Designing a minibinder against SarZ

The target is the HTH-type transcriptional regulator SarZ.

Target sequence: MSTAKKVINELLVEVFNHILSIEGSKLKERGVKISMNEMHVLEAIQKTDYPAMSNIARRLRVTVGTLTTSVNRLVEKGYATRKREEEDKRKVIISLTNKAREALKIHEEFHEEMLDALFEDMNLAEDEVLLQSLENLSEYFKNKY

Starting binder sequence: SLIFRIHALLSVMAAMAGDKQLAEKLLRFARRKVKKAPESEKKEMEETAKQVEEFIKKTFPNQ

Here is the predicted structure of the unmutated complex.
Amino acid sequence: MSTAKKVINELLVEVFNHILSIEGSKLKERGVKISMNEMHVLEAIQKTDYPAMSNIARRLRVTVGTLTTSVNRLVEKGYATRKREEEDKRKVIISLTNKAREALKIHEEFHEEMLDALFEDMNLAEDEVLLQSLENLSEYFKNKY
Amino acid sequence: SLIFRIHALLSVMAAMAGDKQLAEKLLRFARRKVKKAPESEKKEMEETAKQVEEFIKKTFPNQ
Repeated sequence: MSTAKKVINELLVEVFNHILSIEGSKLKERGVKISMNEMHVLEAIQKTDYPAMSNIARRLRVTVGTLTTSVNRLVEKGYATRKREEEDKRKVIISLTNKAREALKIHEEFHEEMLDALFEDMNLAEDEVLLQSLENLSEYFKNKY
Repeated sequence: SLIFRIHALLSVMAAMAGDKQLAEKLLRFARRKVKKAPESEKKEMEETAKQVEEFIKKTFPNQ
């Protein structure tokens, strides 16, 4: 294994674990007692236009069975509710409670704070070359995989 | 610190994408964070920055 690949892998793992650690601490500080996995499920529900279990599971790239476990915990904790669709009783629609919306706001605030810190020394509003270079980088990796 | 590691990672990714100028600029942003970091963290951060710099040099030799 090349030294460059080892360094890159360590940076990826460290960034991922560090983000999880900081956000987990902020959630606990605010009394939010859900896992980061459960938070990602709440976010998926919020972002799905028609939040049937099958659509949410597709967005998360998990089976409906796997999603059911997480949704059960979220319902028990008061973050989500289920409603059987009248037109297709096999479709279960997931709705967010106010408790979930509050938790999602903390999650969004953390990511906004992190992005602000990331770009603090960059003058993106006035450095169009830098902004374009970052956009090109994002497009390169989206196209590559 | 997290921000340092994100800048370092982005610098490596820019080099992988063939953008030497962006890679070097992002490494400079990362090194600014080293100067502001607690003394106990500086050695590890600088070692990481040197490894990123070496990766850039190997990716774009003698241009």

All structures and effects on binding described here come from computation, not from experiment.

The first variant combines L9Y, A14I and R32L. On the binder's first helix, L9 rests against target L12 and A14 grazes target L137, while R32, on the second helix, just reaches target D121. With these changes in place, predicted binding is far weaker than for the starting design, which remains the incumbent, the best design so far. No reliable bound arrangement emerges. The larger side chains at 9 and 14 may crowd the target, but no single change can be blamed.

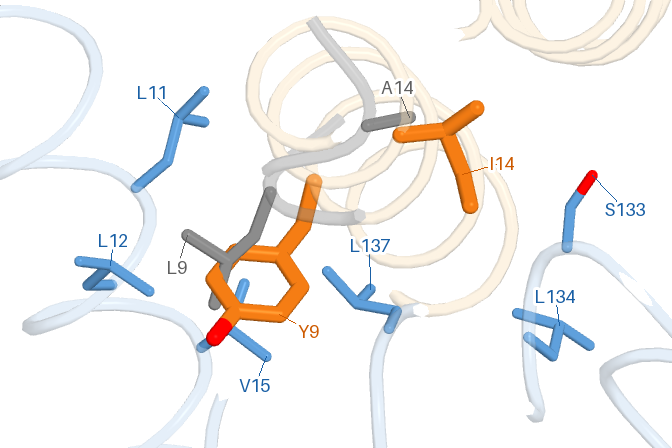
Binder changes L9Y and A14I near target L12 and L137, with old side chains in gray, new ones in orange and target residues in blue. In every panel, a dashed line is a polar contact in that particular model; some don't hold up in repeat predictions, and the text doesn't count them.

H7R replaces a first-helix histidine that lies against target L118 and hydrogen-bonds to its backbone. This variant is predicted to be a stronger binder than the incumbent, and takes its place. Arginine keeps both interactions, reaches target M122 and forms a salt bridge with target D121. Binder R32 also engages D121, as binder K33 lets go of it. The likely advantage is that arginine's long, positively charged side chain can serve a backbone carbonyl and an acidic group at once.

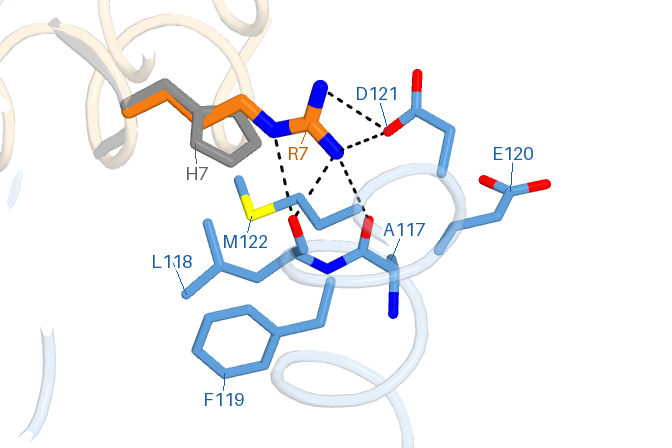
Binder change H7R beside target L118, D121 and M122.

R7K puts another positive residue in place of the arginine that links target L118, D121 and M122. Following this change, predicted binding is reduced, so arginine stays. Lysine retains the packing and the salt bridge but loses the backbone hydrogen bond. Binder L10 also parts from target L118, and binder R32 from target D121. Charge alone seems insufficient, perhaps because lysine's amine cannot span partners as arginine's broad guanidinium group does.

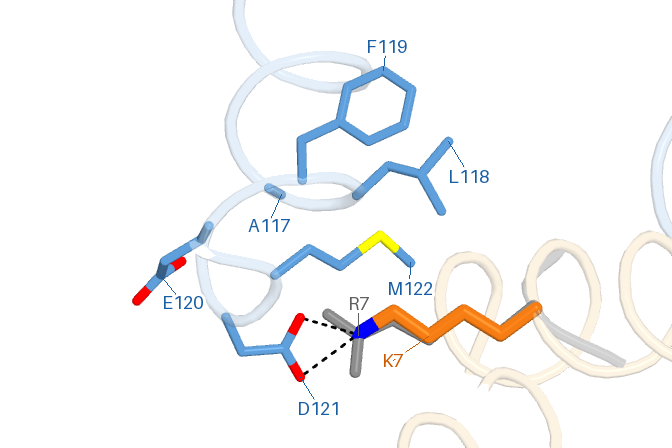
Binder change R7K beside target L118, D121 and M122.

I3Y, D19N and F55M come together. Binder I3 sits against target A117 and L118, the binder's loop residue D19 brushes target S133, and F55, on its third helix, meets target I8. Applied to the incumbent, the set strongly disfavors modelled binding and is dropped. The complex cannot be modelled with confidence, so there are no contacts to show which change is responsible.

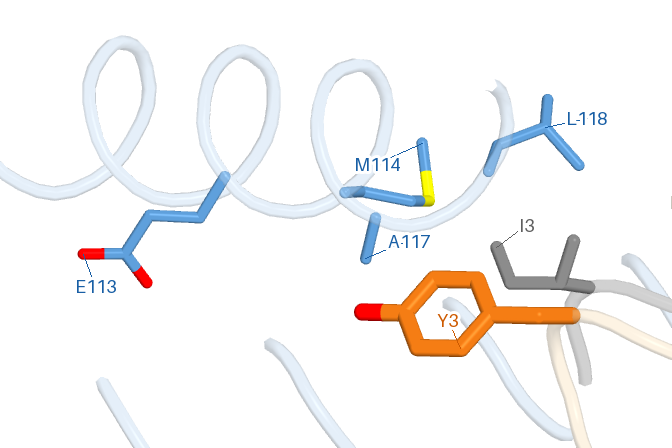
Binder change I3Y near target M114, A117 and L118.

L22F enlarges a second-helix leucine nestled against target S133, L134 and L137. Assessed against the target, the variant shows a loss in predicted affinity, and leucine is retained. Phenylalanine keeps those neighbors and adds target L130, while binder M16 gains a backbone hydrogen bond to target Y140. These contacts do not explain the loss, though a rigid ring may fit less comfortably than leucine. Touching more of the target need not make a better design.

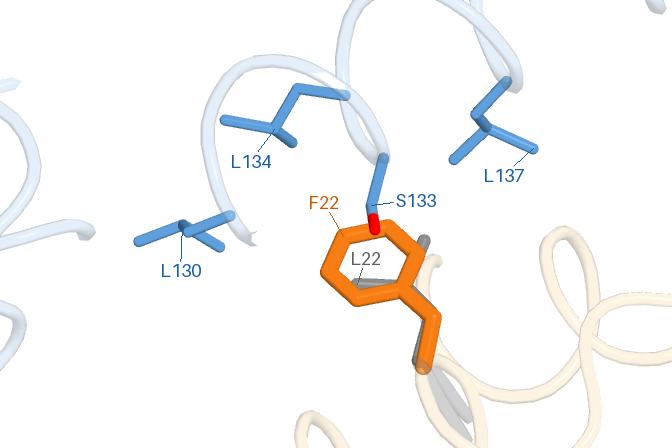
Binder change L22F among target L130, S133, L134 and L137.

R5S shortens a first-helix arginine that leans on target L11 and forms a salt bridge with target E14. In silico, the change should leave affinity about the same, and it is not adopted. Serine gives up both interactions but hydrogen-bonds to E14. Either that bond compensates, or the original contacts contribute little, as is common for salt bridges exposed to water.

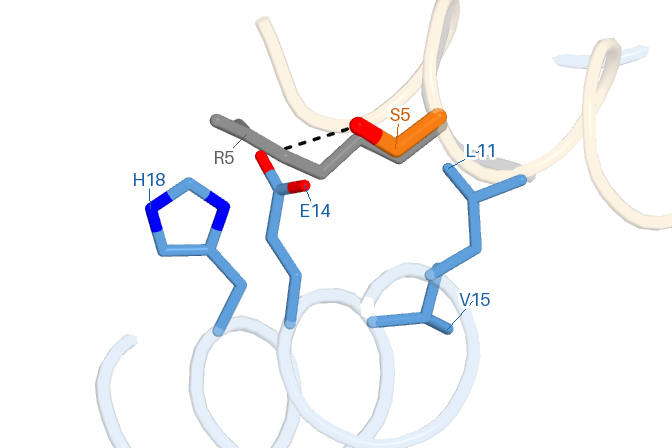
Binder change R5S near target L11 and E14.

I6M alters a first-helix residue lying on a hydrophobic patch formed by target V15, M114 and L118. With I6M in place, computed binding is stronger than for the incumbent, and the change is carried forward alongside H7R. Methionine touches the same residues, and binder L2 gains contact with target V15. Since the partners at position 6 are unchanged, the benefit probably lies in fit, with a flexible, unbranched chain settling into the patch more easily than isoleucine.

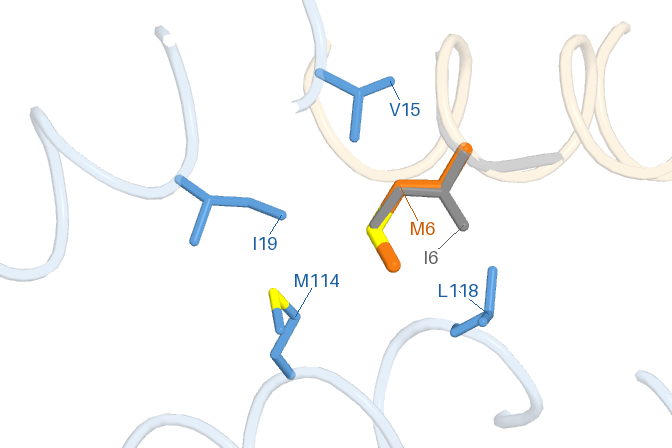
Binder change I6M among target V15, M114 and L118.

R7L puts a hydrophobic side chain where arginine now bonds to the backbone of target A117 and L118, lies against L118 and M122, and pairs with D121. The variant is expected to be a weaker binder than the incumbent and is set aside. Leucine keeps only the packing against L118. Binder L26 loses target M122, and binder K33 takes over from R32 in pairing with target D121. Nonpolar contact apparently cannot replace arginine's polar interactions.

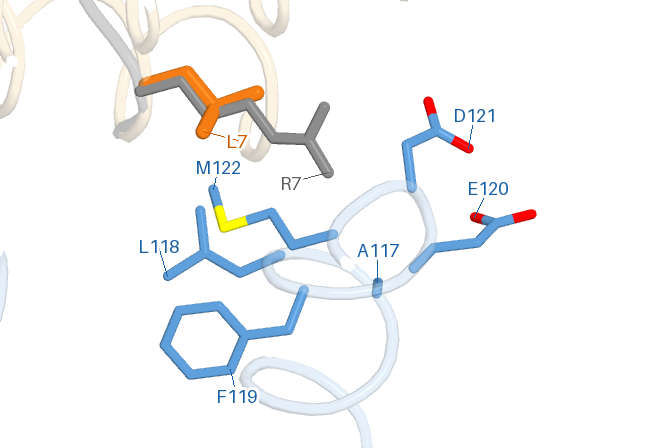
Binder change R7L beside target A117, L118, D121 and M122.

The next variant carries M13F, A17L and T48V. On the first helix, M13 touches target L137 and F141, and A17 touches target Y140; on the third, T48 only skims target L11. Following these changes, modelled binding is reduced, and the incumbent stands. The new residues keep the old partners, and binder L17 adds target L137, but binder M16 loses target F141 and binder L22 loses L137. Added bulk may be displacing neighbors, although the individual effects cannot be separated.

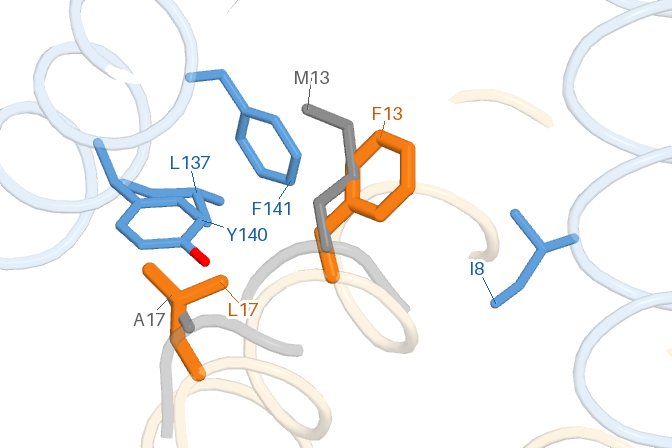
Binder changes M13F and A17L near target L137, Y140 and F141.

M16D, F55A and K58E are made together. On the first helix, M16 contacts target F141; on the third, F55 now rests on target A4 and K58 has no lasting partner on the target. Applied to the incumbent, the combination favors predicted binding, and all three changes are kept. Binder D16 lies against target K5 and I8 and forms a salt bridge with K5. Binder A55 meets target T3 and A4, while binder E58 hydrogen-bonds to the side chain and backbone of T3. Binder L9 gains target I8 and binder V12 gains target A4 and V7, though binder A8 loses target L11. As a group, the changes seem to seat the binder more closely against the target's N-terminal helix.

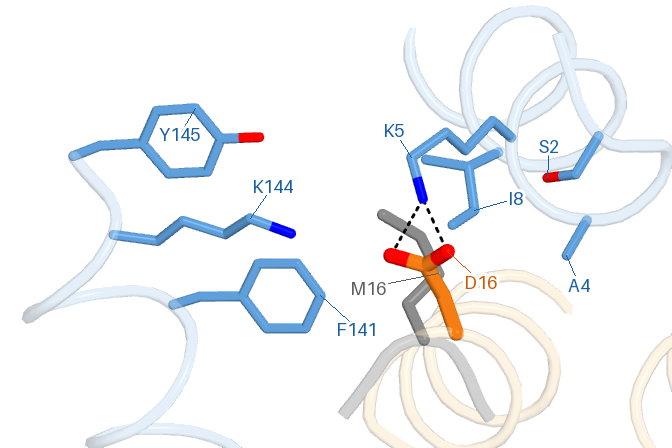
Binder change M16D near target K5, I8 and F141.

V12K replaces a first-helix valine tucked against target A4, V7 and I8. The variant shows a large loss in computed affinity, so valine stays. No dependable placement on the target is found. A plausible reason is that lysine is too long for this nonpolar spot, where burying its charge would also be costly.

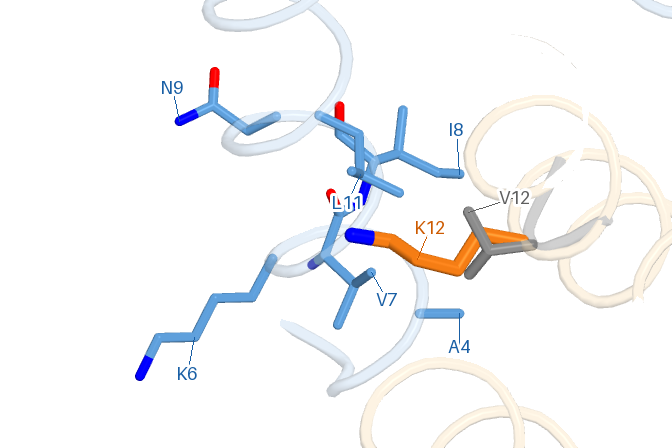
Binder change V12K, laid onto the earlier design's pose, near target A4, V7 and I8.

A55F restores the original phenylalanine where alanine touches target T3 and A4. In silico, this should lower affinity, and alanine is retained. The ring contacts only A4. Binder A8 regains target L11, but binder V12, M13 and D16 lose their packing against target A4, I8 and K5, respectively. This reversal isolates one member of the earlier trio and suggests that, with D16 and E58 present, a small residue at 55 lets the neighboring surfaces close up.

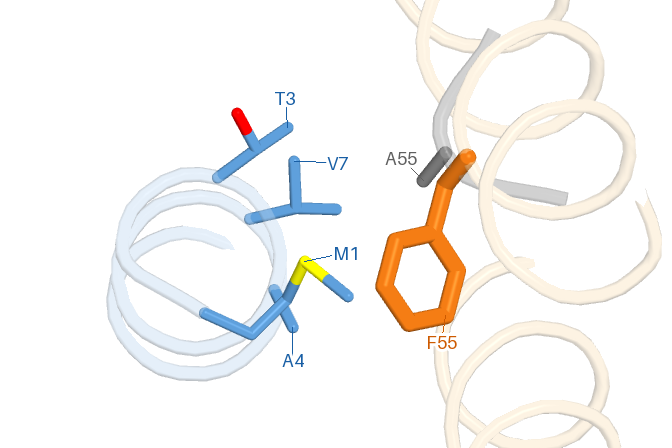
Binder change A55F beside target T3 and A4.

L10F, A14E and D16E all fall on the first helix. L10 touches target L118, A14 touches target L137, and D16 lies against target I8 and K5, pairing with the latter's charge. With these changes in place, predicted binding is far weaker than for the incumbent, and none is kept. Binder F10 adds target L137, binder E14 hydrogen-bonds to target S133 and N136, and binder E16 keeps the salt bridge and adds target Y140. On the second helix, however, L22 loses target L134 and L137, and K25 loses target L130. The larger side chains may together pry that helix away, at a cost the new bonds do not repay.

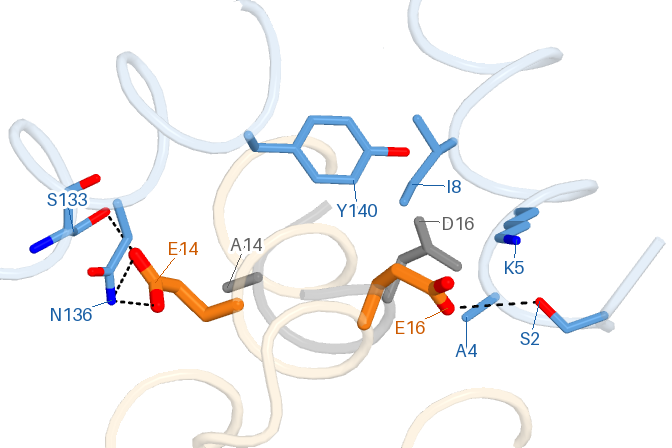
Binder changes D16E and A14E near target K5, S133, N136 and Y140.

Another variant joins R7N, L9V and T48Y. Binder R7 holds target A117, L118, D121 and M122, binder L9 sits among target I8, L11 and L12, and binder T48 lightly brushes L11. This variant is predicted to be a much weaker binder than the incumbent and is discarded. It yields no trustworthy complex. Shortening residues 7 and 9 could remove important contacts, and tyrosine could crowd the interface, but their shares are unknown.

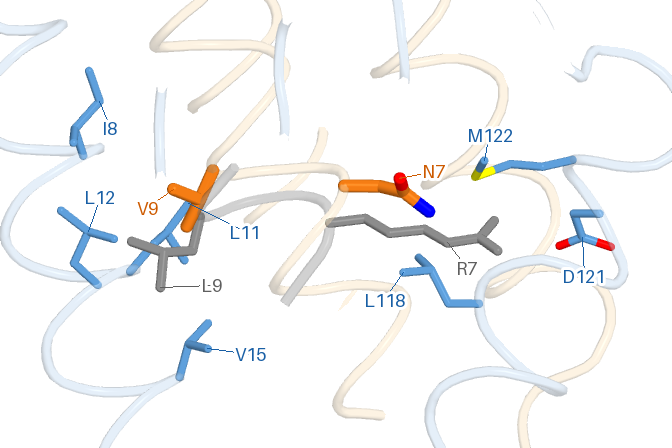
Binder changes R7N and L9V near target I8, L11, L12, L118 and D121.

R7A, made alone, trims to a methyl group the side chain that bonds to the target backbone at A117 and L118 and pairs with target D121. Following this change, computed binding is greatly reduced, and arginine again stays. The binder finds no convincing position on the target. Alanine cannot make those polar interactions and offers little of the packing that lysine and leucine preserve, which suggests that position 7 anchors the interface through both.

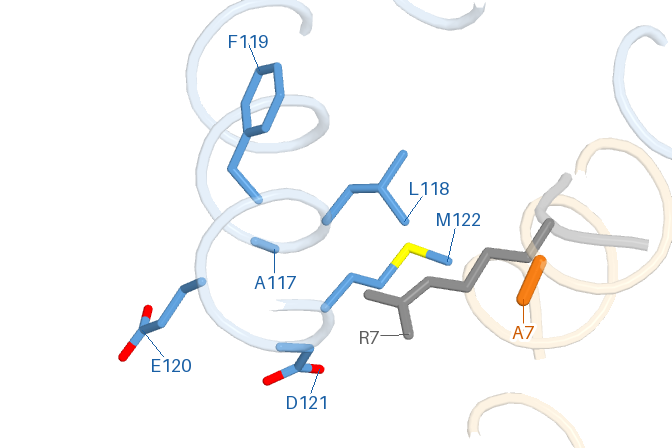
Binder change R7A beside target A117, L118, D121 and M122.

I3V removes one carbon from a first-helix residue that touches target A117 and L118. Applied to the incumbent, it is roughly neutral for predicted binding, and isoleucine remains. Valine keeps A117 but no longer reaches L118. That contact may be dispensable because binder M6, R7 and L10 also cover target L118.

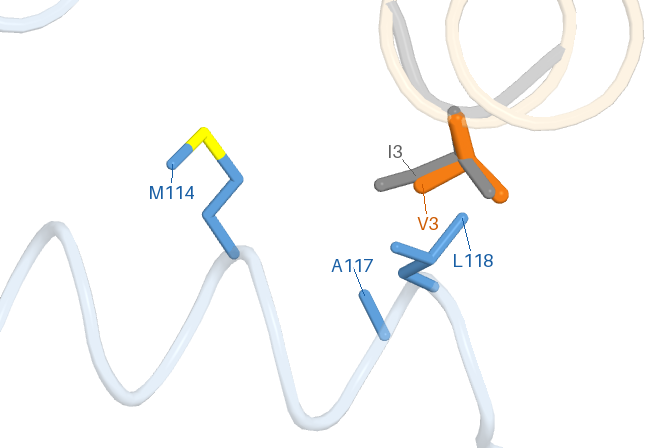
Binder change I3V near target M114, A117 and L118.

R32M replaces the second-helix arginine that forms a salt bridge with target D121 and hydrogen-bonds to its backbone. Assessed against the target, the variant shows essentially no change in predicted affinity and is not adopted. Methionine simply rests against D121. The polar bonds of binder R32 thus appear replaceable, perhaps because binder R7 already gives that aspartate a charged partner.

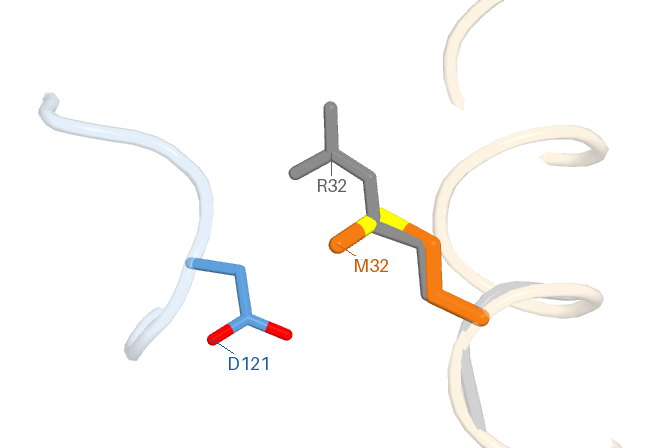
Binder change R32M beside target D121.

The best design overall carries I6M, H7R, M16D, F55A and K58E. It is predicted to bind far better than the starting design, and its interface is modelled with confidence.

Final binder sequence: SLIFRMRALLSVMAADAGDKQLAEKLLRFARRKVKKAPESEKKEMEETAKQVEEAIKETFPNQ

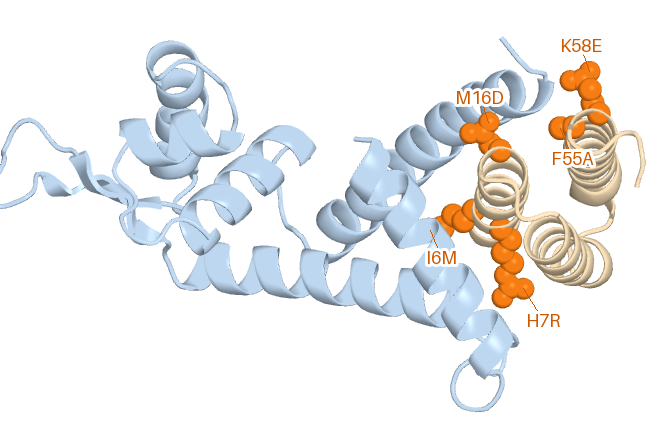
The whole final complex, with the target in pale blue, the binder in pale orange and the side chains that differ from the start as orange spheres.

The predictions favor a binder whose first helix carries most of the interface. The clearest preference is for arginine at binder position 7, which combines hydrogen bonds to the backbone of target A117 and L118 with packing and a salt bridge to target D121. Around it, the favored side chains are hydrophobic and of moderate size: methionine at 6 against target V15, M114 and L118, valine at 12 against target A4, V7 and I8, and leucine at 22 against target L134 and L137. Near the target's N-terminus, they favor a small alanine at 55, along with aspartate at 16 for target K5 and glutamate at 58 for target T3, although the two acids are supported only as part of a group. Binder positions 3, 5 and 32 are more forgiving, accepting valine, serine and methionine, respectively.

The predictions argue against replacing binder R7, even with lysine, against lysine at 12, and against phenylalanine at 22 or 55. They also disfavor the combinations that add bulk along the first helix, where new contacts can come at the expense of packing that is already in place.